Interviewer: The target is 3-oxoacyl-[acyl-carrier-protein] reductase from Acetobacteraceae.

Target sequence: MNQKYVALVTGANRGIGYSIAKQLIAAGIDVIGTYYTNEAEAQAAKTALSTDTAKLRMLKLDISDYTTFATFTA

Starting antibody Fv, numbered sequentially along each chain: VH: EVQLQQSGAELVRPGALVKLSCKASGFSVRTYATHWVKQRPEQGLEWIGWILPSSDLLIYDPRFRGKASITADTSSNTAYLQLSSLTSEDAAVYYCATPASPGGIKMDYWGQGTTLTVSA VL: DIQMTQSPSSLFASLGGKVTITCKASQDIYNDLAWFQHKPGKGPRLLIHYASTLEPGIPSRFSGSGSGRDYSFSISNLEPEDIATYYCLQIDGPYTFGGGTKLEIK

In silico complex, binder last:
């Protein structure tokens, strides 16, 4: 059974979330990270952490827009 | 009004070092990212890197590591691109660019460009 | 390490006509693609971000589309001011421009 694991990490643009995303990517796990406003930090994290075997993608999370969660999982 | 004023044309020798400037008006280089882009007539546009002091971010394209050094001086509201060990391959027009919003990642506004000529 | 293949490298078109330029990425870039217009003696101008979203002040005759690895840029109702070189830019990884397309109008 070849199952690709994807982890969701909130606040992956900085701090603890960034560190968690880094360790998951290093373990070969794809990560969907969220950020609230700092697009530049999200872009830097995506660029710095993605590898040939695991990728970080970043989703802007506006809690007032619930539909954002539904569309991102596609 | 948002403006990026770049320094004037440079004529330098091979092996030398040059520092190009990009002075911002209407926004702060501390909170708005500054990108640098190289343009050669036959090779088109190449992204060099960007700096955002407020977030301690400094990112280079791997092809420009060791060649380019990007800095910013928030007191003079000026970003800089330093190029070392110059060769004919470095002769180009260099642009700085910035997003329309703080913390943004787009290249919405551009300077006029600085022409760098490398001659023997 | 994402390569962008932009086609064609040059093209000729008539005033009032329509042209389409394509960019193909070496891997999925999730619509993280922009289009720029570049005229000699000026800095490039951002036209479109996120594959299809027009920047403020850009006429609706400019459009972008695509997904995955395959992206297109079109100009309808061509005007003399559209004579320029056009570039795609991907920002999913380290930023990479396409090779450019020089548009000339006959």
């Amino acid at each position: 059974m070849n199952q690709k694991y994807v982890a969701l990490v909130t606040g992956a643009n900085r701090g603890i979330g960034y560190s968690i995303a880094k360790q998951l990517i290093a373990a070969g796990i794809d990560v969907i990270g969220t950020y609230y406003t700092n697009e530049a930090e999200a872009q830097a994290a995506k660029t710095a952490l993605s590898t040939d075997t695991a990728k970080l993608r970043m989703l802007k999370l506006d809690i007032s827009d619930y539909t954002t969660f539904a569309t991102f999982t596609a | 009004e948002v403006q990026l004023q770049q320094s004037g044309a440079e004529l330098v020798r091979p092996g030398a070092l040059v520092k190009l400037s990009c002075k911002a008006s209407g926004f702060s280089v501390r909170t708005y990212a500054t990108h640098w882009v190289k343009q050669r007539p036959e090779q088109g546009l190449e992204w060099i890197g960007w700096i955002l002091p407020s977030s301690d971010l400094l990112i280079y394209d791997p092809r420009f590591r060791g060649k380019a050094s990007i800095t910013a001086d928030t007191s003079s509201n000026t970003a800089y691109l330093q190029l070392s060990s110059l060769t004919s391959e470095d002769a180009a027009v260099y642009y700085c660019a910035t997003p329309a919003s703080p913390g943004g990642i787009k290249m919405d506004y551009w300077g006029q460009g600085t022409t760098l000529t490398v001659s023997a | 390490d994402i390569q962008m293949t932009q086609s064609p490298s040059s093209l000729f078109a008539s005033l009032g006509g329509k042209v389409t330029i394509t960019c193909k990425a070496s891997q999925d870039i999730y619509n993280d693609l922009a289009w720029f217009q570049h005229k000699p003696g000026k800095g490039p101008r951002l036209l479109i971000h996120y594959a299809s979203t027009l920047e403020p002040g850009i006429p609706s005759r400019f459009s972008g589309s695509g997904s995955g690895r395959d992206y297109s840029f079109s100009i309808s109702n061509l005007e003399p001011e559209d004579i320029a070189t056009y570039y795609c830019l991907q920002i999913d990884g380290p930023y990479t421009f396409g090779g450019g397309t020089k548009l000339e109008i006959k």

Designer: All structures and binding effects here are computed predictions, not laboratory measurements.

Interviewer: The first step pairs S55T in the heavy chain, HC, with D32R in the light chain, LC. What happens?

Designer: A large predicted loss. Originally, HC S55 hydrogen-bonds to the target's N38 and rests against its E41, while LC D32 forms a salt bridge with target K46. The variant has no reliable pose. Arginine facing lysine is the likely problem, though the substitutions come together. The starting design remains the baseline.

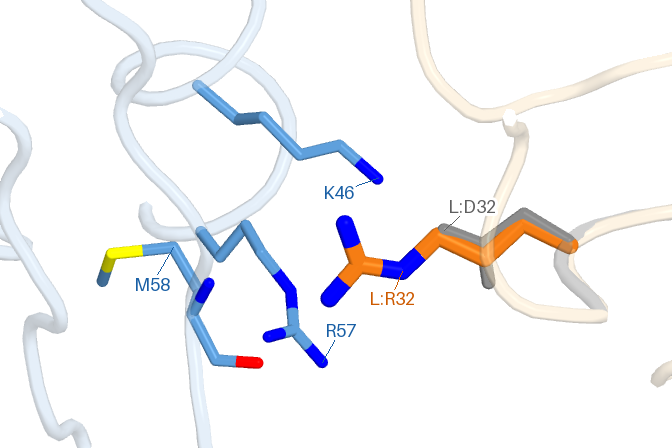
LC D32R is overlaid on the earlier pose near target K46, R57 and M58, with the old side chain gray, the new one orange and the target blue. These views use one predicted model apiece and draw its polar contacts as dashes; the description keeps to bonds found in a majority of the models.

Interviewer: What about HC G103Y alone?

Designer: It scores above the baseline and replaces it. The backbone hydrogen bond from this CDR-H3 position to target A40 survives, and the ring now lies against target N38. Tyrosine seems to use a surface that glycine, lacking a side chain, leaves uncovered.

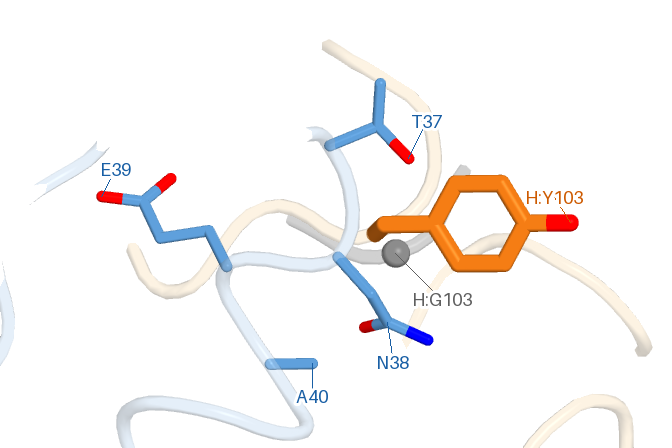
HC G103Y is shown with target T37, N38, E39 and A40.

Interviewer: Next come HC W50L, HC Y103N and LC Y30W.

Designer: That combination scores far below the baseline and is dropped. HC W50 had covered target A40 and Q43, HC Y103 target N38, and LC Y30 target K55 and R57. No dependable pose remains. Losing both HC rings while enlarging the LC one may spoil the fit, but the blame cannot be divided.

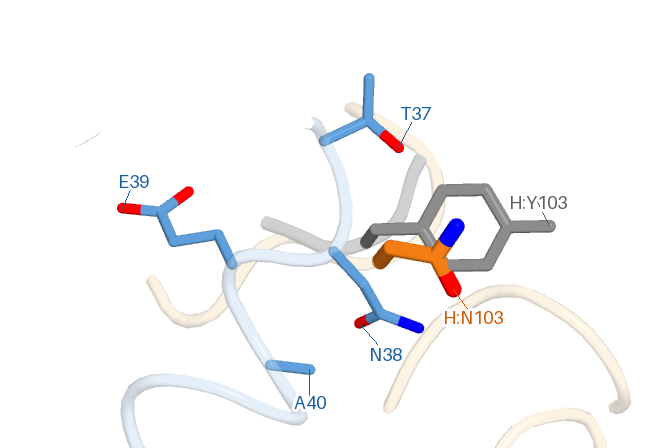
HC Y103N is shown with target T37, N38, E39 and A40.

Interviewer: And LC G93D, in CDR-L3?

Designer: A predicted loss, so glycine stays. It grazes target Q43 and T47, whereas aspartate only brushes T47. Nearby, LC Y30 and LC D92 lose hold of target K55, and LC I91 loses its backbone hydrogen bond to target K46. An acid beside LC D92 may unsettle the loop while adding little itself.

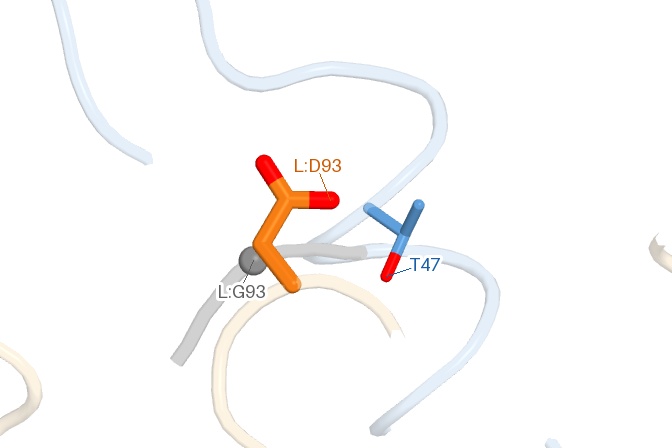
LC G93D is shown with target T47.

Interviewer: How do HC L57I and I59Y fare in CDR-H2?

Designer: They give a predicted gain and become the baseline. At HC 57, isoleucine keeps leucine's contacts with target A40 and A44 but gives up E41. HC I59 has no consistent partner by this stage, while tyrosine reaches target T47. The longer reach along this helix plausibly helps, although neither change is isolated.

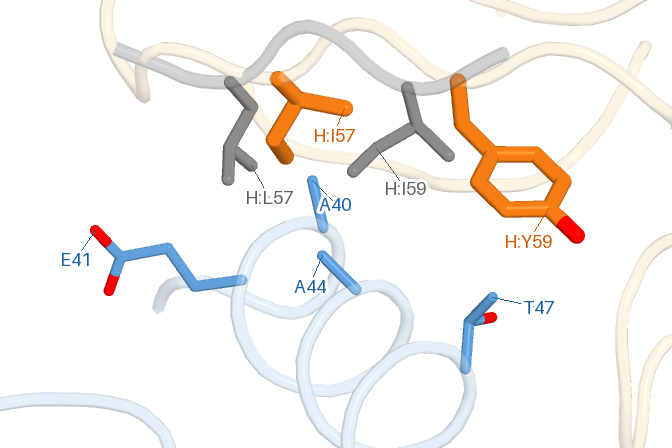
HC L57I and I59Y are shown with target A40, E41, A44 and T47.

Interviewer: What follows from HC S55T with LC G93R and Y95F?

Designer: The trio scores above the baseline and is carried forward. HC T55 retains the hydrogen bond to target N38 and adds packing on E41. LC F95 meets target Q43 as tyrosine did. LC R93 lies against target T47 and K55, where its long side chain may offset the nearby like charge.

Elsewhere, LC D92 switches its salt bridge from target K55 to K46, and LC Y30 leaves K55. Hydrogen bonds appear between LC Y50 and target E39, and between the LC P94 backbone and target Q43. Credit belongs to the group, but threonine's tolerance here points further toward LC D32R as the first step's trouble.

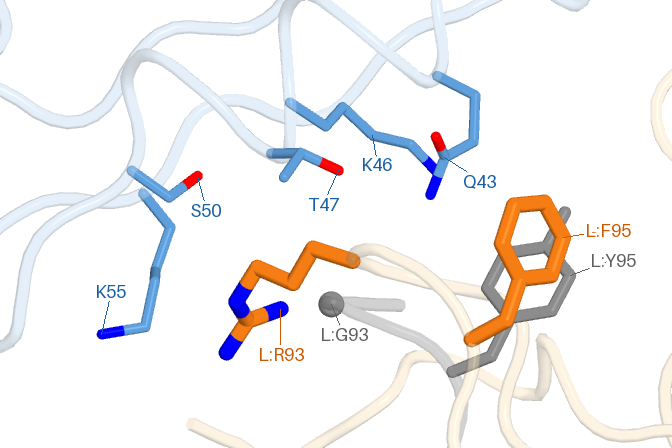
LC G93R and Y95F are shown with target Q43, K46, T47, S50 and K55.

Interviewer: Suppose HC I105S comes with LC Y50I.

Designer: The result is a predicted loss, and both are discarded. HC I105 spans target E39, A40 and Q43. Serine engages only E39, albeit with hydrogen bonds, and LC I50 cannot make tyrosine's hydrogen bond to that glutamate. The new polar contacts apparently fail to repay what the pair removes.

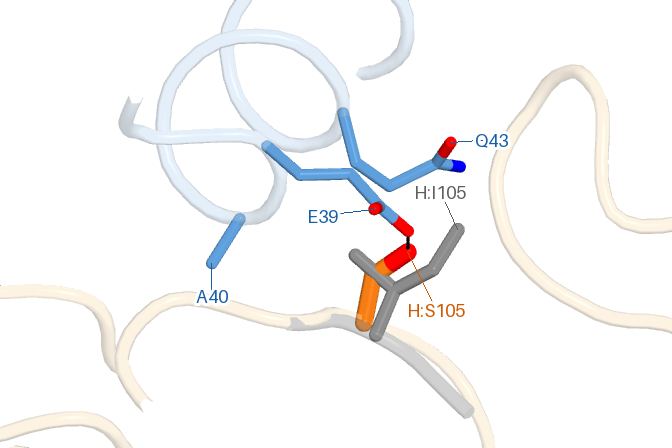
HC I105S is shown with target E39, A40 and Q43.

Interviewer: How about HC T55N with LC R93G?

Designer: It scores below the baseline, which stands. HC N55 hydrogen-bonds to target N38 and E41 but loses threonine's packing. LC G93 makes a backbone hydrogen bond to target Q43, giving up arginine's contacts with T47 and K55. LC D92 swings back from target K46 to K55, and the LC Y50 and P94 hydrogen bonds vanish. That reversal suggests LC R93 helps organize this region.

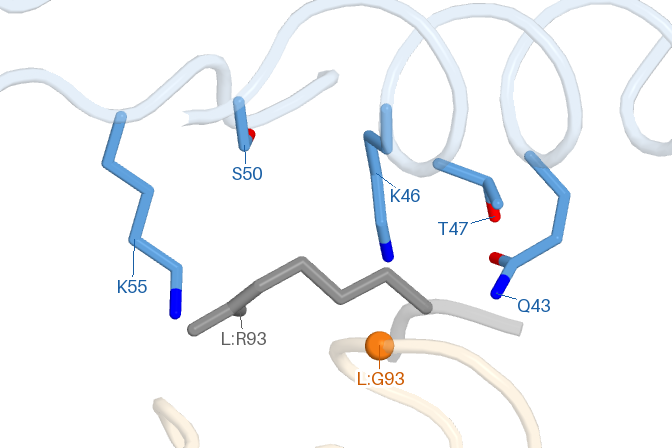
LC R93G is shown with target Q43, K46, T47, S50 and K55.

Interviewer: And HC I57V together with LC F95Y?

Designer: A loss is predicted, so neither is kept. Valine, a carbon shorter, hardly reaches target A40 and A44. LC Y95 still sits against target Q43, while the LC Y50 bond to E39 disappears. Alanines project so little that the binder probably has to supply the reach, though the added hydroxyl could also matter.

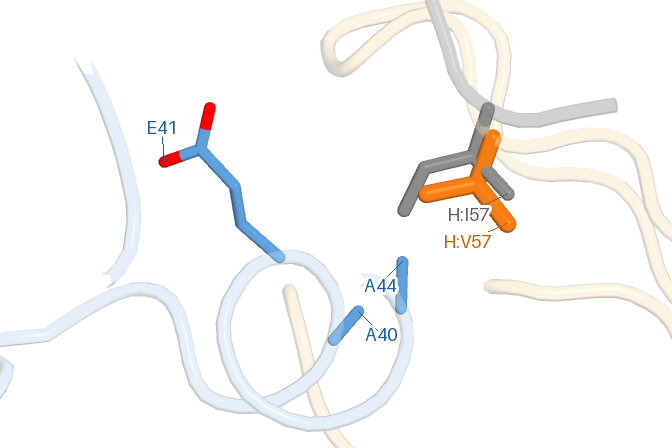
HC I57V is shown with target A40, E41 and A44.

Interviewer: What do HC Y103G and LC Y30L do?

Designer: They score far below the baseline and are set aside. HC G103 keeps the backbone hydrogen bonds to target E39 and A40, but the ring's contact with N38 goes, as does the HC T55 bond to N38. LC L30 still touches target R57. Uncovering N38 probably costs something, given the earlier gain from HC G103Y alone, but leucine may contribute.

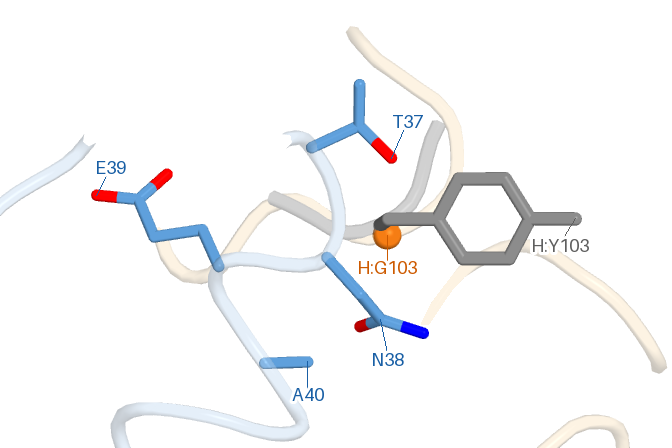
HC Y103G is shown with target T37, N38, E39 and A40.

Interviewer: Then HC A33V with LC D32E?

Designer: This pair brings a predicted gain and makes a new baseline. HC V33, in CDR-H1, just grazes target A40, where alanine had no regular contact. LC E32 preserves the salt bridge to target K46, and LC Q27 gains a hydrogen bond to target K55. The longer acid may let the loop settle better, but that is an inference from a paired change.

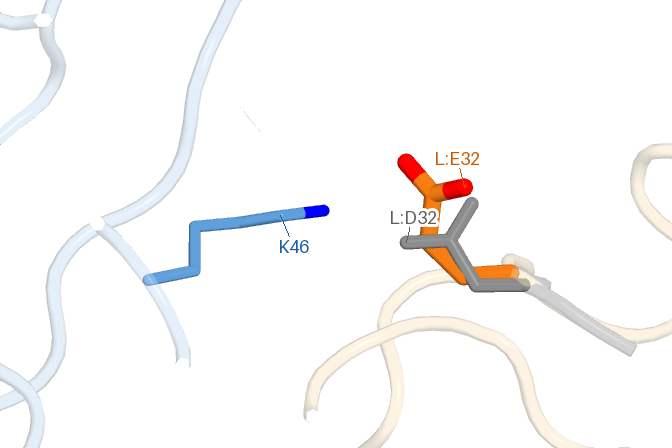
LC D32E is shown with target K46.

Interviewer: Where do HC Y32H and G104E lead?

Designer: To a predicted tie, leaving the baseline in place. Neither residue at HC 32 engages the target consistently, and HC 104 only skims target E39 and A40 either way. The LC Q27 bond to target K55 is lost.

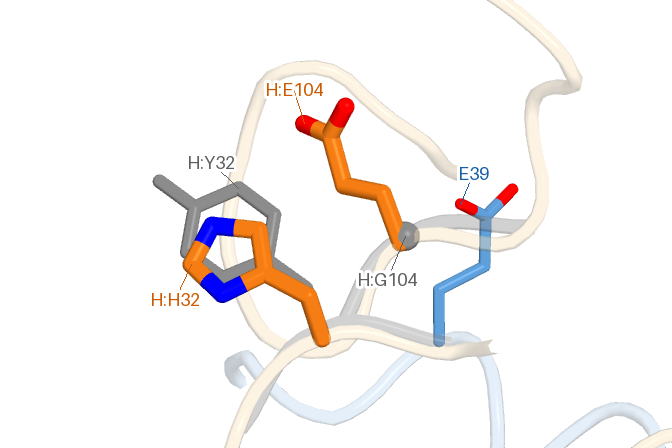
HC G104E and Y32H are shown with target E39.

Interviewer: And HC G104E by itself?

Designer: It scores level with the baseline and is not adopted. Contact with target E39 and A40 stays marginal, perhaps explaining why the added negative charge is tolerated. The LC Q27 bond goes again, so it seems dispensable.

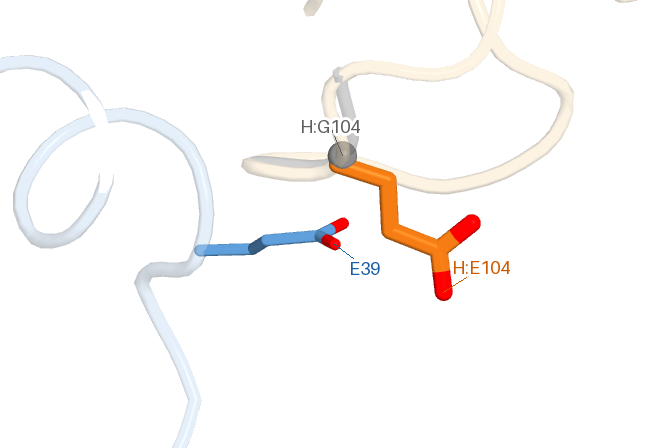
HC G104E is shown with target E39.

Interviewer: What if HC M107L joins HC Y32H and G104E?

Designer: Essentially no predicted change, so the baseline holds. HC 32 and 107 have no lasting target contact before or after, and HC 104 remains peripheral. LC R93 picks up target K46, while the LC Q27 bond to K55 and the LC D92 backbone bond to Q43 drop out, with no evident net effect.

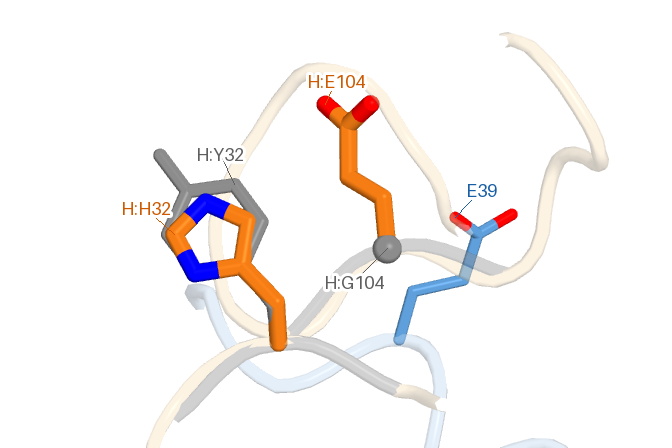
HC G104E and Y32H are shown with target E39.

Interviewer: And HC G104E with LC Y50L?

Designer: The prediction is about even, and the baseline is retained. HC E104 again skims target E39 and A40, and the LC Q27 bond is absent. LC Y50 no longer holds E39 in this baseline, so leucine has no steady contact to lose.

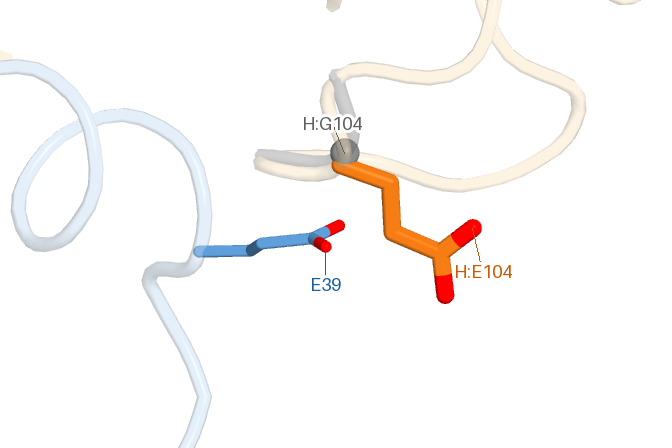
HC G104E is shown with target E39.

Interviewer: Which design comes out best overall?

Designer: The one carrying HC A33V, S55T, L57I, I59Y and G103Y with LC D32E, G93R and Y95F. It scores far above the start, with moderate confidence in the predicted interface.

Its sequence: VH: EVQLQQSGAELVRPGALVKLSCKASGFSVRTYVTHWVKQRPEQGLEWIGWILPSTDILYYDPRFRGKASITADTSSNTAYLQLSSLTSEDAAVYYCATPASPYGIKMDYWGQGTTLTVSA VL: DIQMTQSPSSLFASLGGKVTITCKASQDIYNELAWFQHKPGKGPRLLIHYASTLEPGIPSRFSGSGSGRDYSFSISNLEPEDIATYYCLQIDRPFTFGGGTKLEIK

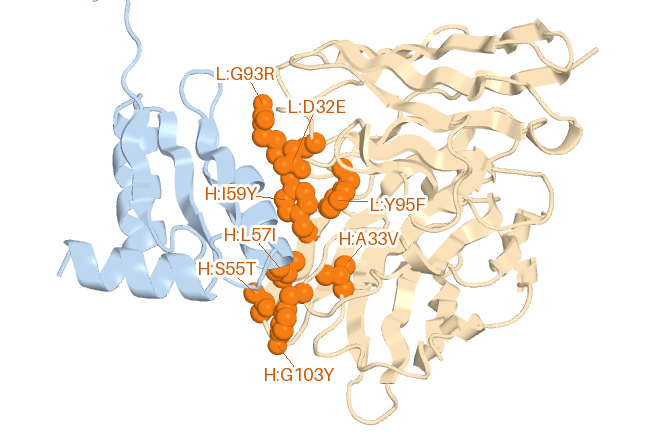
The whole final complex is shown with the target pale blue, the binder pale orange and side chains that differ from the start as orange spheres.

Interviewer: What does this target want from a binder?

Designer: The predictions favor covering the target's E39 to T47 helix with substantial, mostly hydrophobic side chains: HC W50, I57, Y59 and I105, plus LC F95, with CDR-L3 backbone hydrogen bonds to target Q43. At target N38, they favor a ring at HC 103, the only gain traced to a single substitution, beside a small hydrogen-bonding residue such as HC T55.

Target K46 suits acids at LC 32 and 92. The favored design also lays LC R93 against target T47 and K55, and LC Y30 against target R57. HC 32, 104 and 107 tolerate the changes tried without benefit. The predictions discourage an acid at LC 93 and, on evidence from combined substitutions, a positive charge at LC 32 or smaller side chains at HC 50, 57, 103 and 105.